# Substitutions in a helical minibinder against a guanylate cyclase-related protein

The starting design was a 72-residue minibinder with two helices, modelled against a guanylate cyclase-related protein from Bacteroidota (possibly a single domain of it).

Target: MKGLVFTEFLNQVEEQFGLETLDKVLYSSNLNLKSGGVYTAVGTYPHSELIGLVQELSKEAKIPVPELLKSFGKYLFTVFEKNYGSLFLSIRTSLDLLEKVESYIHVEVQKLYPDAELPTLEKSRISENCLLMVYKSNRRLADFAEGLILGCAEYFGERLSIIKEDLSNGEGREVKFTISKI

Starting binder: QEMTPEEREERRERRMRRKRNRPTILKEFDKWLEKLLEELIEENKKNGGKRSIEELKSEVAAAALINAFEDI

A model of the two together, with the target as the first chain:
């Protein structure tokens, strides 16, 4: 996970909850941050540090972890749009952007596993108004991914229906998103 | 429970460093995206140059969203 994600998370916590709350989270005796709470932009850090920070914030703010992850995902999309939005200029809809994301994942997985039979892009885009996305990872960041999708909808001024199905018996390792333009 | 003067100063220094570094981090990530775009442009040339610059930029946008929290 890139250091940018952590610096933006810490910035959001300070802005929304104040410095006292941020310090309680950062310096909690329940955490062992490999970074020491200091990050570089393109440095890679364990995703477990983000989860640990969110768990401590959940305790301090009395807000459930899923809600905090979703809120952070929405926030992080606004950071990307504000700072890197020139990359989006040719994209007209949320589903078009999200389809590009799915296409990028598919290509990168094929580079790593060239002999694998992978779904085609057409199977992911069901219709003009419906996209199917599968989050599959041991990182269990489906609520964060949902937040990014909602931030994307806000950017394009669209309403999306998101149906989330955990295909891993509540483990959060494989989550199907059915995303429909309303 | 009580924080020593040394601990208080270290936390203050870390906070100041974090705030100072945030604008630089946003710029360094932009440079990383520019490098990725250059790589896609070169790959496109090798494949006959059939993709537009706008299409390659949209792919970088997708990559930015994924590589923020996945190491692909």
């Amino acid at each position: 996970m890139k250091g940018l994600v952590f610096t933006e998370f810490l910035n959001q916590v300070e802005e929304q909850f104040g410095l006292e709350t941020l310090d309680k989270v950062l310096y909690s005796s329940n955490l062992n941050l490999k970074s020491g709470g200091v990050y570089t932009a393109v440095g890679t850090y364990p995703h477990s540090e983000l989860i640990g920070l969110v768990q401590e914030l959940s305790k301090e703010a009395k807000i459930p972890v899923p809600e905090l992850l979703k809120s952070f995902g929405k926030y992080l999309f606004t950071v990307f749009e504000k700072n890197y939005g020139s990359l989006f200029l040719s994209i007209r809809t949320s589903l078009d952007l999200l389809e590009k994301v799915e296409s990028y994942i598919h290509v990168e997985v094929q580079k790593l596993y060239p002999d694998a039979e992978l779904p085609t892009l057409e199977k992911s885009r069901i219709s003009e108004n419906c996209l199917l996305m599968v989050y599959k990872s041991n990182r269990r960041l489906a609520d964060f991914a949902e937040g990014l999708i909602l931030g994307c909808a806000e950017y394009f001024g669209e309403r999306l229906s998101i149906i989330k199905e955990d295909l891993s018996n509540g483990e959060g390792r494989e989550v199907k998103f059915t995303i429909s333009k309303i | 429970q009580e924080m020593t003067p040394e601990e208080r100063e270290e936390r203050r220094e870390r906070r100041m460093r974090r705030k100072r570094n945030r604008p630089t981090i946003l710029k360094e990530f932009d440079k990383w995206l520019e490098k990725l775009l250059e790589e896609l442009i070169e790959e496109n040339k090798k494949n006959g140059g059939k993709r537009s610059i706008e299409e390659l930029k949209s792919e970088v946008a997708a990559a930015a969203l994924i590589n923020a929290f996945e190491d692909i």

The structures and all effects on binding here were computed predictions, not measurements.

The arginine-rich start of binder helix 1 lay near target Glu8, Glu14 and Tyr27, and its middle met target Leu4, Ala41 and Tyr84. Helix 2 ran from target Leu87 past Val101 toward Arg139. Each trial made substitutions in the template, meaning the best binder so far.

## Trial 1: R22N+I25Q

Binder Arg22 formed a salt bridge with target Glu8, and binder Ile25 rested against target Leu4, Thr7 and Tyr39 through Ala41. Predicted affinity fell sharply. The model could not place the variant confidently, perhaps because it had given up both a charge pair and a hydrophobic contact.

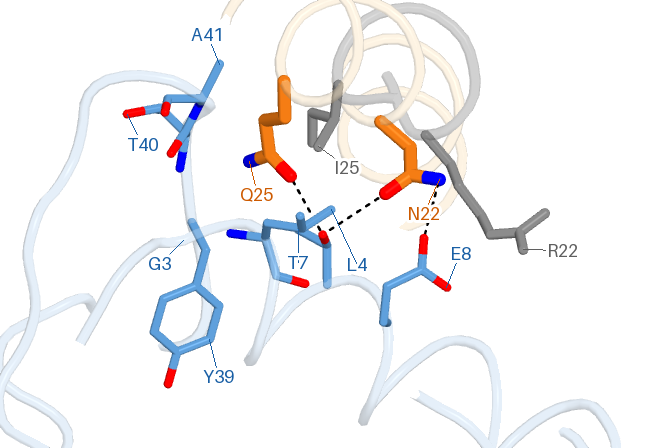
R22N and I25Q near target Leu4, Glu8 and Ala41, with old side chains gray, new ones orange and target residues blue. Dashes in these pictures mark polar contacts in a single prediction; a bond that most other predictions lack is treated as absent in the text.

## Trial 2: R18M+D30T

Binder Arg18 touched target Leu10 and paired with Glu14, while binder Asp30 contacted target Tyr84. The variant was far inferior by the score. Met18 reached target Leu10 and Leu26, and Thr30 hydrogen-bonded to Tyr84, but these gains may not have repaid the lost salt bridge.

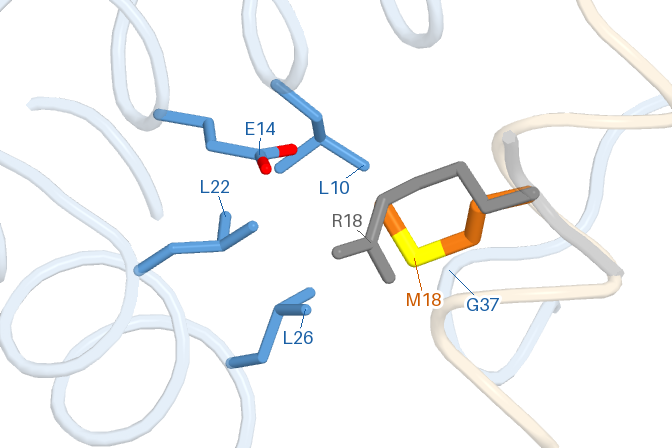
R18M beside target Leu10, Glu14 and Leu26.

## Trial 3: F29A+E54A

Binder Phe29 sat among target Leu4, Phe80 and Tyr84, and binder Glu54 met target Ser90. By the model, binding became much less likely. Ala29 made only a backbone hydrogen bond to Tyr84, and Ala54 just grazed Ser90. Removing a ring from a hydrophobic patch seemed the likelier cost.

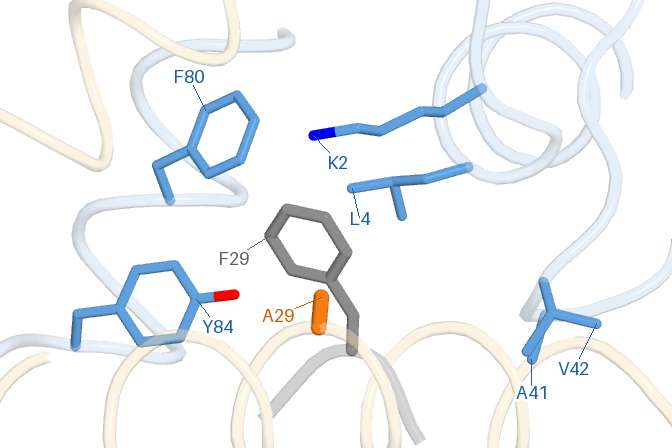
F29A beside target Leu4, Phe80 and Tyr84.

## Trial 4: R18L+K19Q+F29Y+A68L

Binder Arg18 and Lys19 both paired with target Glu14, while binder Phe29 and Ala68 both touched target Phe80. Predicted affinity decreased greatly. The binder shifted: Leu68 reached target Leu76, Phe80 and Leu148, but Tyr29 kept only Tyr84. Both bridges to Glu14 were gone, plausibly contributing to the loss.

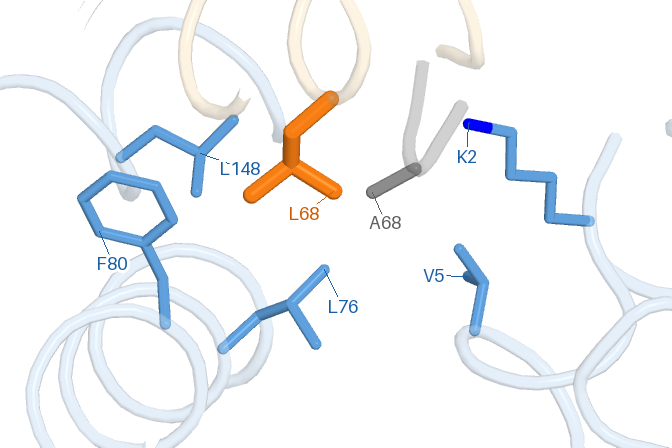
A68L among target Leu76, Phe80 and Leu148.

## Trial 5: R15K+R17P+L33Q+F69A

Binder Arg15, Arg17 and Leu33 contacted target Leu19, Val38 and Tyr84, respectively, and binder Phe69 met target Phe144 and Leu148. This combination scored far below the template. No reliable placement emerged. Proline could have disrupted helix 1, and two hydrophobic side chains were also lost.

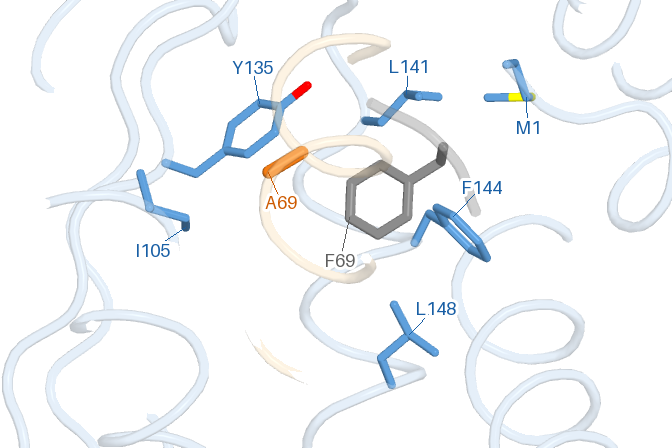
F69A near target Phe144 and Leu148, with the variant laid onto the template's pose.

## Trial 6: R11H+R14F

Binder Arg11 and Arg14 lay against target Tyr27, and Arg14 also touched target Val38 and hydrogen-bonded to the Gly36 backbone. The model rated binding much less likely. His11 retained Tyr27, while Phe14 met target Leu26, Gly37 and Val38. A phenyl ring cannot donate arginine's hydrogen bond, which may have mattered.

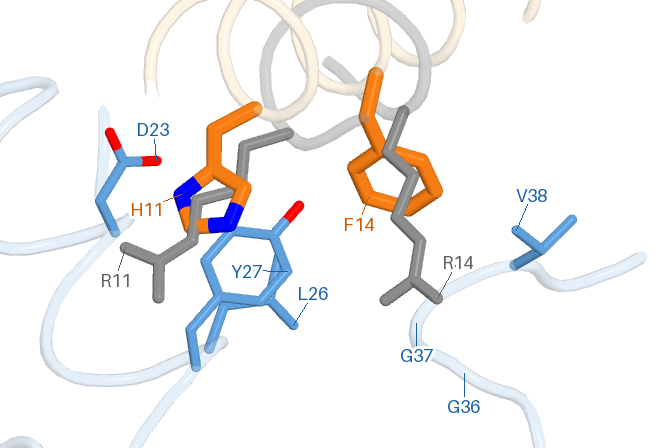
R11H and R14F near target Tyr27, Gly36 and Val38.

## Trial 7: L33F+S58D

Binder Leu33 touched target Tyr84, and binder Ser58 touched target Ile91. Predicted affinity dropped steeply. Yet Phe33 added target Leu87, and Asp58 hydrogen-bonded to the target backbone from Leu89 to Ile91. Partly burying a charge may have been costly, as may binder Leu26 losing its hydrogen bond to Tyr84.

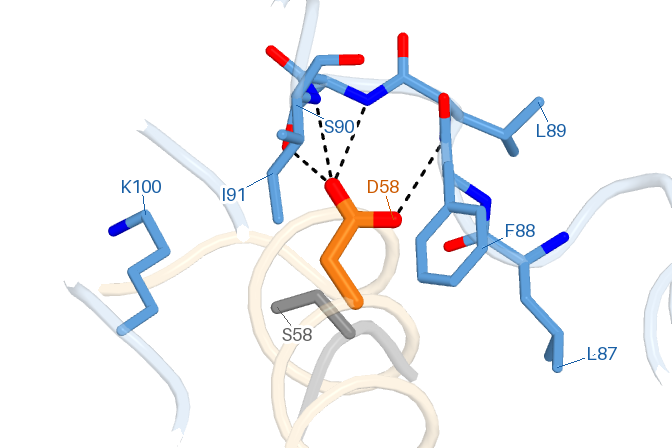
S58D beside target Phe88, Leu89, Ser90 and Ile91.

## Trial 8: R15K+K57L

Binder Arg15 contacted target Leu19, and binder Lys57 contacted target Leu87. The result was far inferior by the score. With no trustworthy pose, contacts could not explain it. R15K also appeared in trial 5, but was never tested alone.

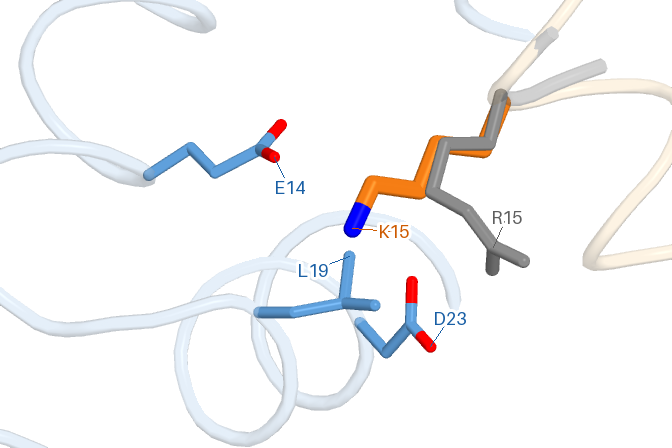
R15K near target Leu19 and Asp23, with the variant laid onto the template's pose.

## Trial 9: L26A+F69A

Binder Leu26 met target Leu4 and Asn83, with a backbone hydrogen bond to Tyr84. Binder Phe69 met target Phe144 and Leu148, with a backbone hydrogen bond to Arg139. The variant was much less likely to bind, by the model. Ala26 only brushed Tyr84 and Ala69 kept only Phe144, suggesting that methyl groups left these sites underfilled.

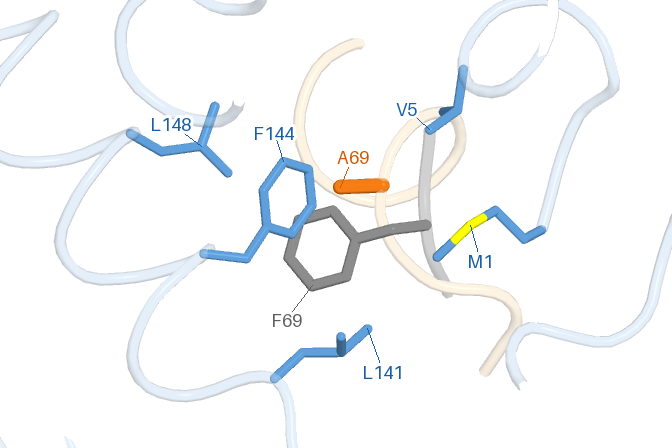
F69A beside target Phe144 and Leu148.

## Trial 10: E28F+I66A+N67F+I72A

Binder Glu28 touched target Ala41, and binder Ile66 touched target Val101 and Ile105. Binder Asn67 hydrogen-bonded to target Tyr104, and binder Ile72 met target Glu108. Predicted affinity increased, and this variant became the template.

Phe28 covered target Ala41, Val42 and Leu112, while Ala66 kept Val101. Phe67 reached target Lys2, Leu4, Phe80 and Tyr113. Ala72 met target Phe144 and Ala145 and made a backbone hydrogen bond to Tyr135. These different partners suggested that the end of helix 2 had reseated, with new rings covering hydrophobic surface and smaller residues making room. No single substitution could be credited.

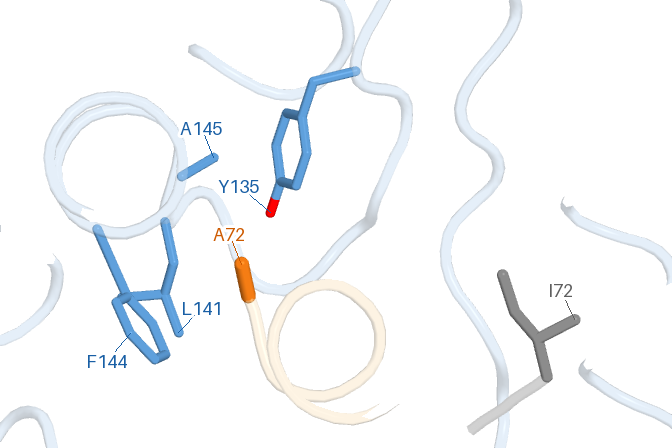
I72A near target Tyr135, Phe144 and Ala145, with the old binder laid onto the new pose.

## Trial 11: K19S+I25A+E54D+L65F

Binder Lys19 paired with target Glu14, binder Ile25 covered target Leu4, Thr7, Thr40 and Ala41, and binder Glu54 met target Ser90. Binder Leu65 sat among target Phe77, Leu97 and Val101. The score placed this variant far below the new template.

Ser19 had no stable partner, Ala25 lost Thr7 and Thr40, and Asp54 kept only a backbone hydrogen bond. Phe65 added target Leu98, Leu148 and Cys152, but either crowded the pocket or could not offset the other losses.

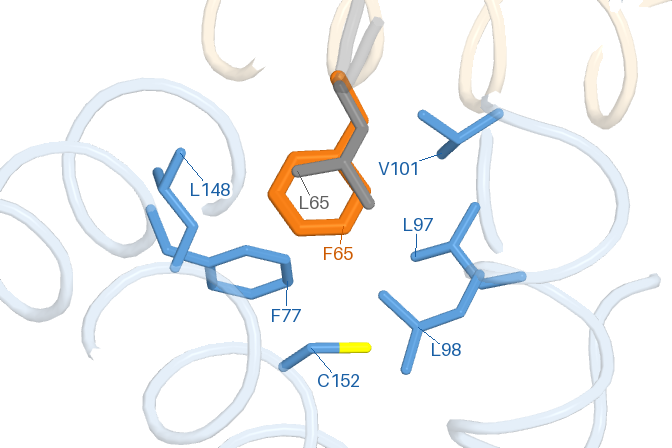
L65F among target Phe77, Leu97, Val101 and Leu148.

## Trial 12: R17Q+F28Y

Binder Arg17 touched target Val38, and binder Phe28 covered target Ala41, Val42 and Leu112. Predicted affinity was essentially unchanged, and the template was retained. Gln17 kept Val38, while Tyr28 lost only Leu112. Apparently neither the charge at 17 nor the choice between these rings was critical.

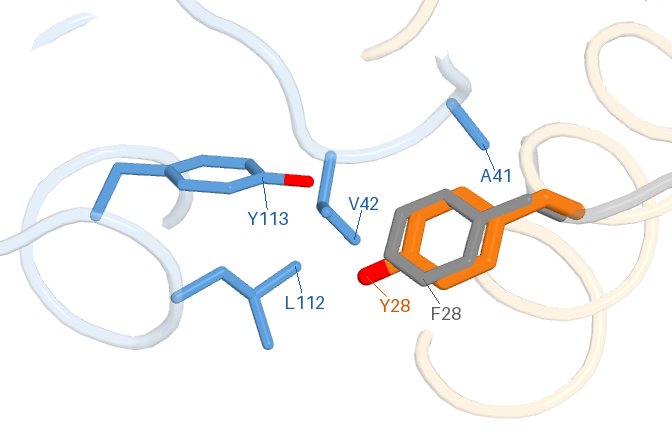
F28Y beside target Ala41, Val42 and Leu112.

## Trial 13: R22H+E39P

Binder Arg22 touched target Asn11 and paired with Glu8, while binder Glu39 lay near the like-charged target Glu108. Binding became far less likely, by the model. The pose was uncertain. Histidine is shorter than arginine and mostly neutral, and proline may have broken the helix.

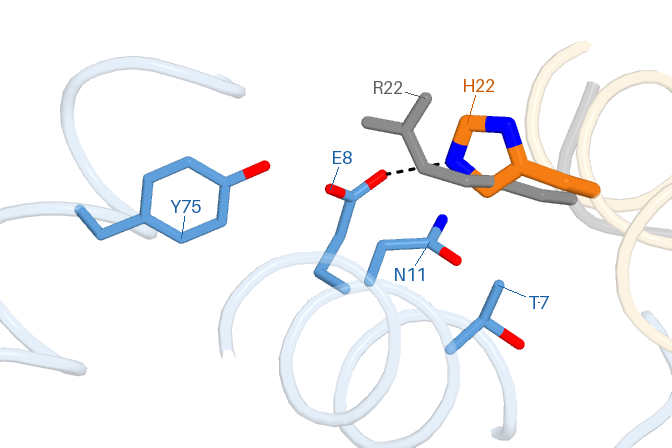
R22H near target Glu8 and Asn11.

## Trial 14: R22E+F29A

Binder Arg22 again started out paired with target Glu8, and in this template binder Phe29 contacted target Leu4. Predicted affinity decreased markedly. Glu22 put a negative charge beside Glu8, and Ala29 touched target Tyr84 instead of Leu4. All three replacements of Arg22 had fared badly, consistent with a need for its salt bridge, though each had a companion substitution.

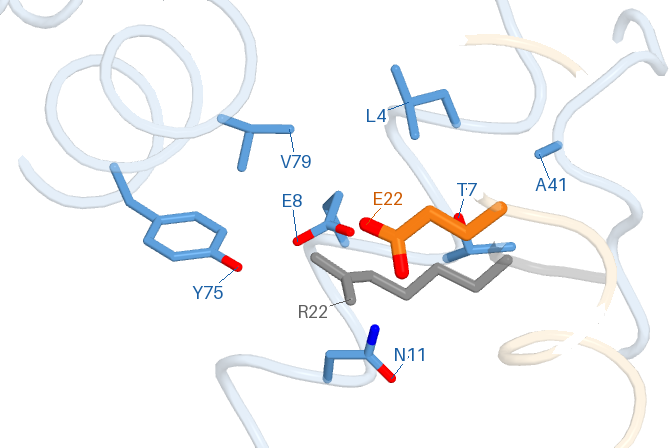
R22E near target Glu8 and Asn11.

## Trial 15: W32F+D71Q

Binder Trp32 met target Glu108, Val109 and Leu112. Binder Asp71 touched target Met1, Lys2 and Val5 and formed salt bridges with Lys2 and Arg139. The variant was superior by the score and became the template.

Phe32 kept Glu108 and Leu112. Gln71 gave up the salt bridges but kept the other contacts, including a hydrogen bond to the Lys2 backbone, and made a backbone hydrogen bond to Arg139. A neutral amide may have been cheaper to bury, though the contacts did not clearly explain the gain.

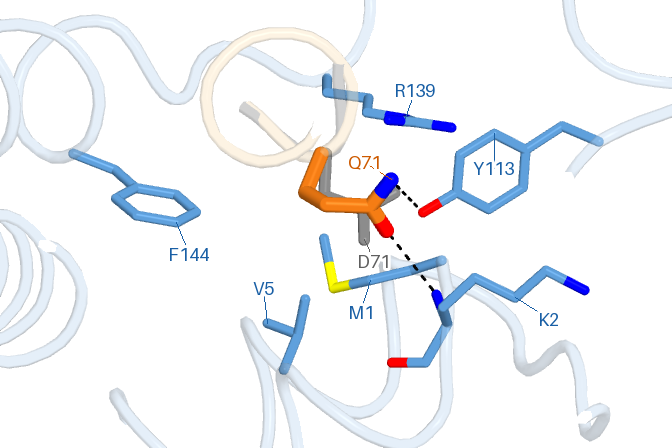
D71Q among target Met1, Lys2, Val5 and Arg139.

## Trial 16: F32Y+A63V

Binder Phe32 touched target Glu108 and Leu112, whereas binder Ala63 had no consistent target partner. Predicted affinity decreased. Tyr32 kept only Leu112, and Val63 met target Tyr104 and Glu108. The added bulk may have crowded this area, and valine also suits helices less well than alanine.

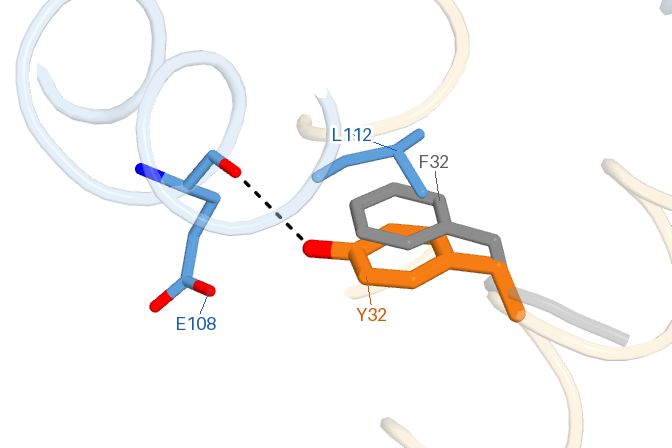
F32Y beside target Glu108 and Leu112.

## Trial 17: L36V+E70A

Binder Leu36 contacted target Glu108, while binder Glu70 touched target Pro119 and made a backbone hydrogen bond to Arg139. The model judged this variant less likely to bind. Val36 kept Glu108, and Ala70 kept the hydrogen bond but traded Pro119 for target Val109 and Leu118, possibly a poorer fit. Farther away, binder Arg18 lost target Leu10 and Glu14.

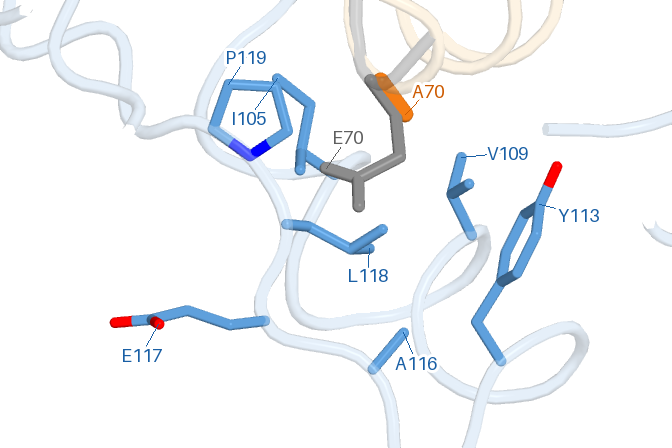
E70A near target Val109, Leu118 and Pro119.

## Trial 18: L36V+E39D

Binder Leu36 touched target Glu108, and binder Glu39 lay near that same acid while pairing with target Lys111. The score was about level, so the template stayed. Val36 kept its contact, and Asp39 remained near Glu108 without the Lys111 bridge. Binder Arg18 again lost its bridge to target Glu14, so that loss appeared tolerable here. The shared L36V pointed tentatively to E70A as the cost in trial 17.

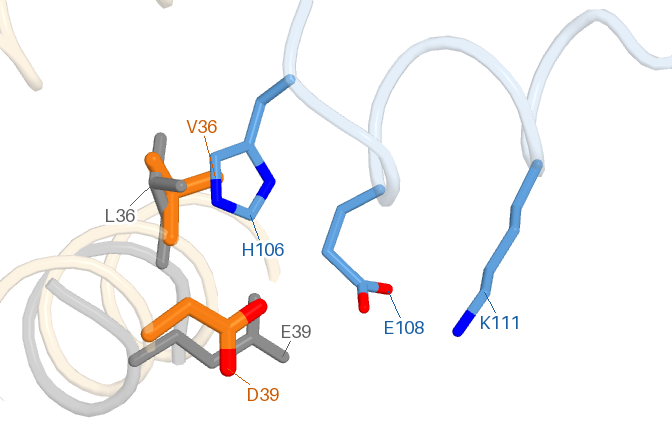
L36V and E39D near target Glu108 and Lys111.

## The final design and what the target favors

The best design came from trial 15 and carried E28F+W32F+I66A+N67F+D71Q+I72A. It was far superior to the start by the score, with a confidently predicted interface.

Final binder: QEMTPEEREERRERRMRRKRNRPTILKFFDKFLEKLLEELIEENKKNGGKRSIEELKSEVAAAALAFAFEQA

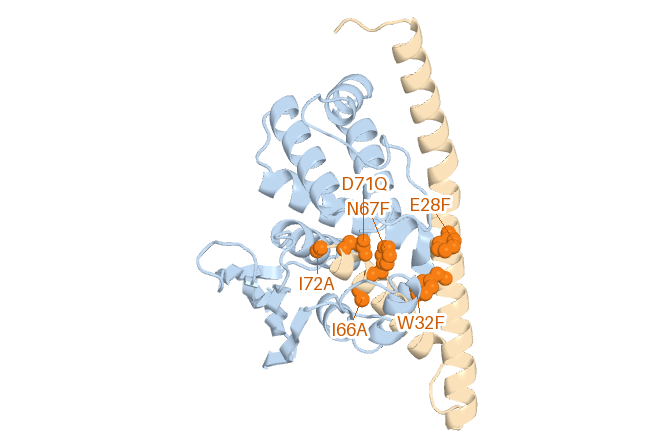
The final complex, with the target pale blue, the binder pale orange and side chains that differ from the start as orange spheres.

The predictions favored an interface with a charged end and a hydrophobic body, although the positional preferences are inferences from combined substitutions. On helix 1, they favored Arg22 facing target Glu8, with basic residues at 18 and 19 near target Glu14. They also favored Ile25, Leu26 and Phe29 along the target surface from Leu4 to Tyr84, phenylalanine or tyrosine at 28 over target Ala41 and Val42, and phenylalanine at 32 against target Leu112.

On helix 2, the favored pattern combined Leu65 against target Phe77 and Val101, Phe67 against target Phe80 and Tyr113, and Phe69 in the pocket lined by target Leu98, Met133 and Leu148. Small residues at 66 and 72 accompanied these, with Glu70 and a neutral Gln71 making backbone hydrogen bonds to target Arg139.

The predictions disfavored variants that replaced Arg22, cut the hydrophobic residues at 25, 26, 29 or 69 to alanine, put proline in helix 1, or placed aspartate at 58. Extra contacts at one site often failed to make up for what a variant lost elsewhere.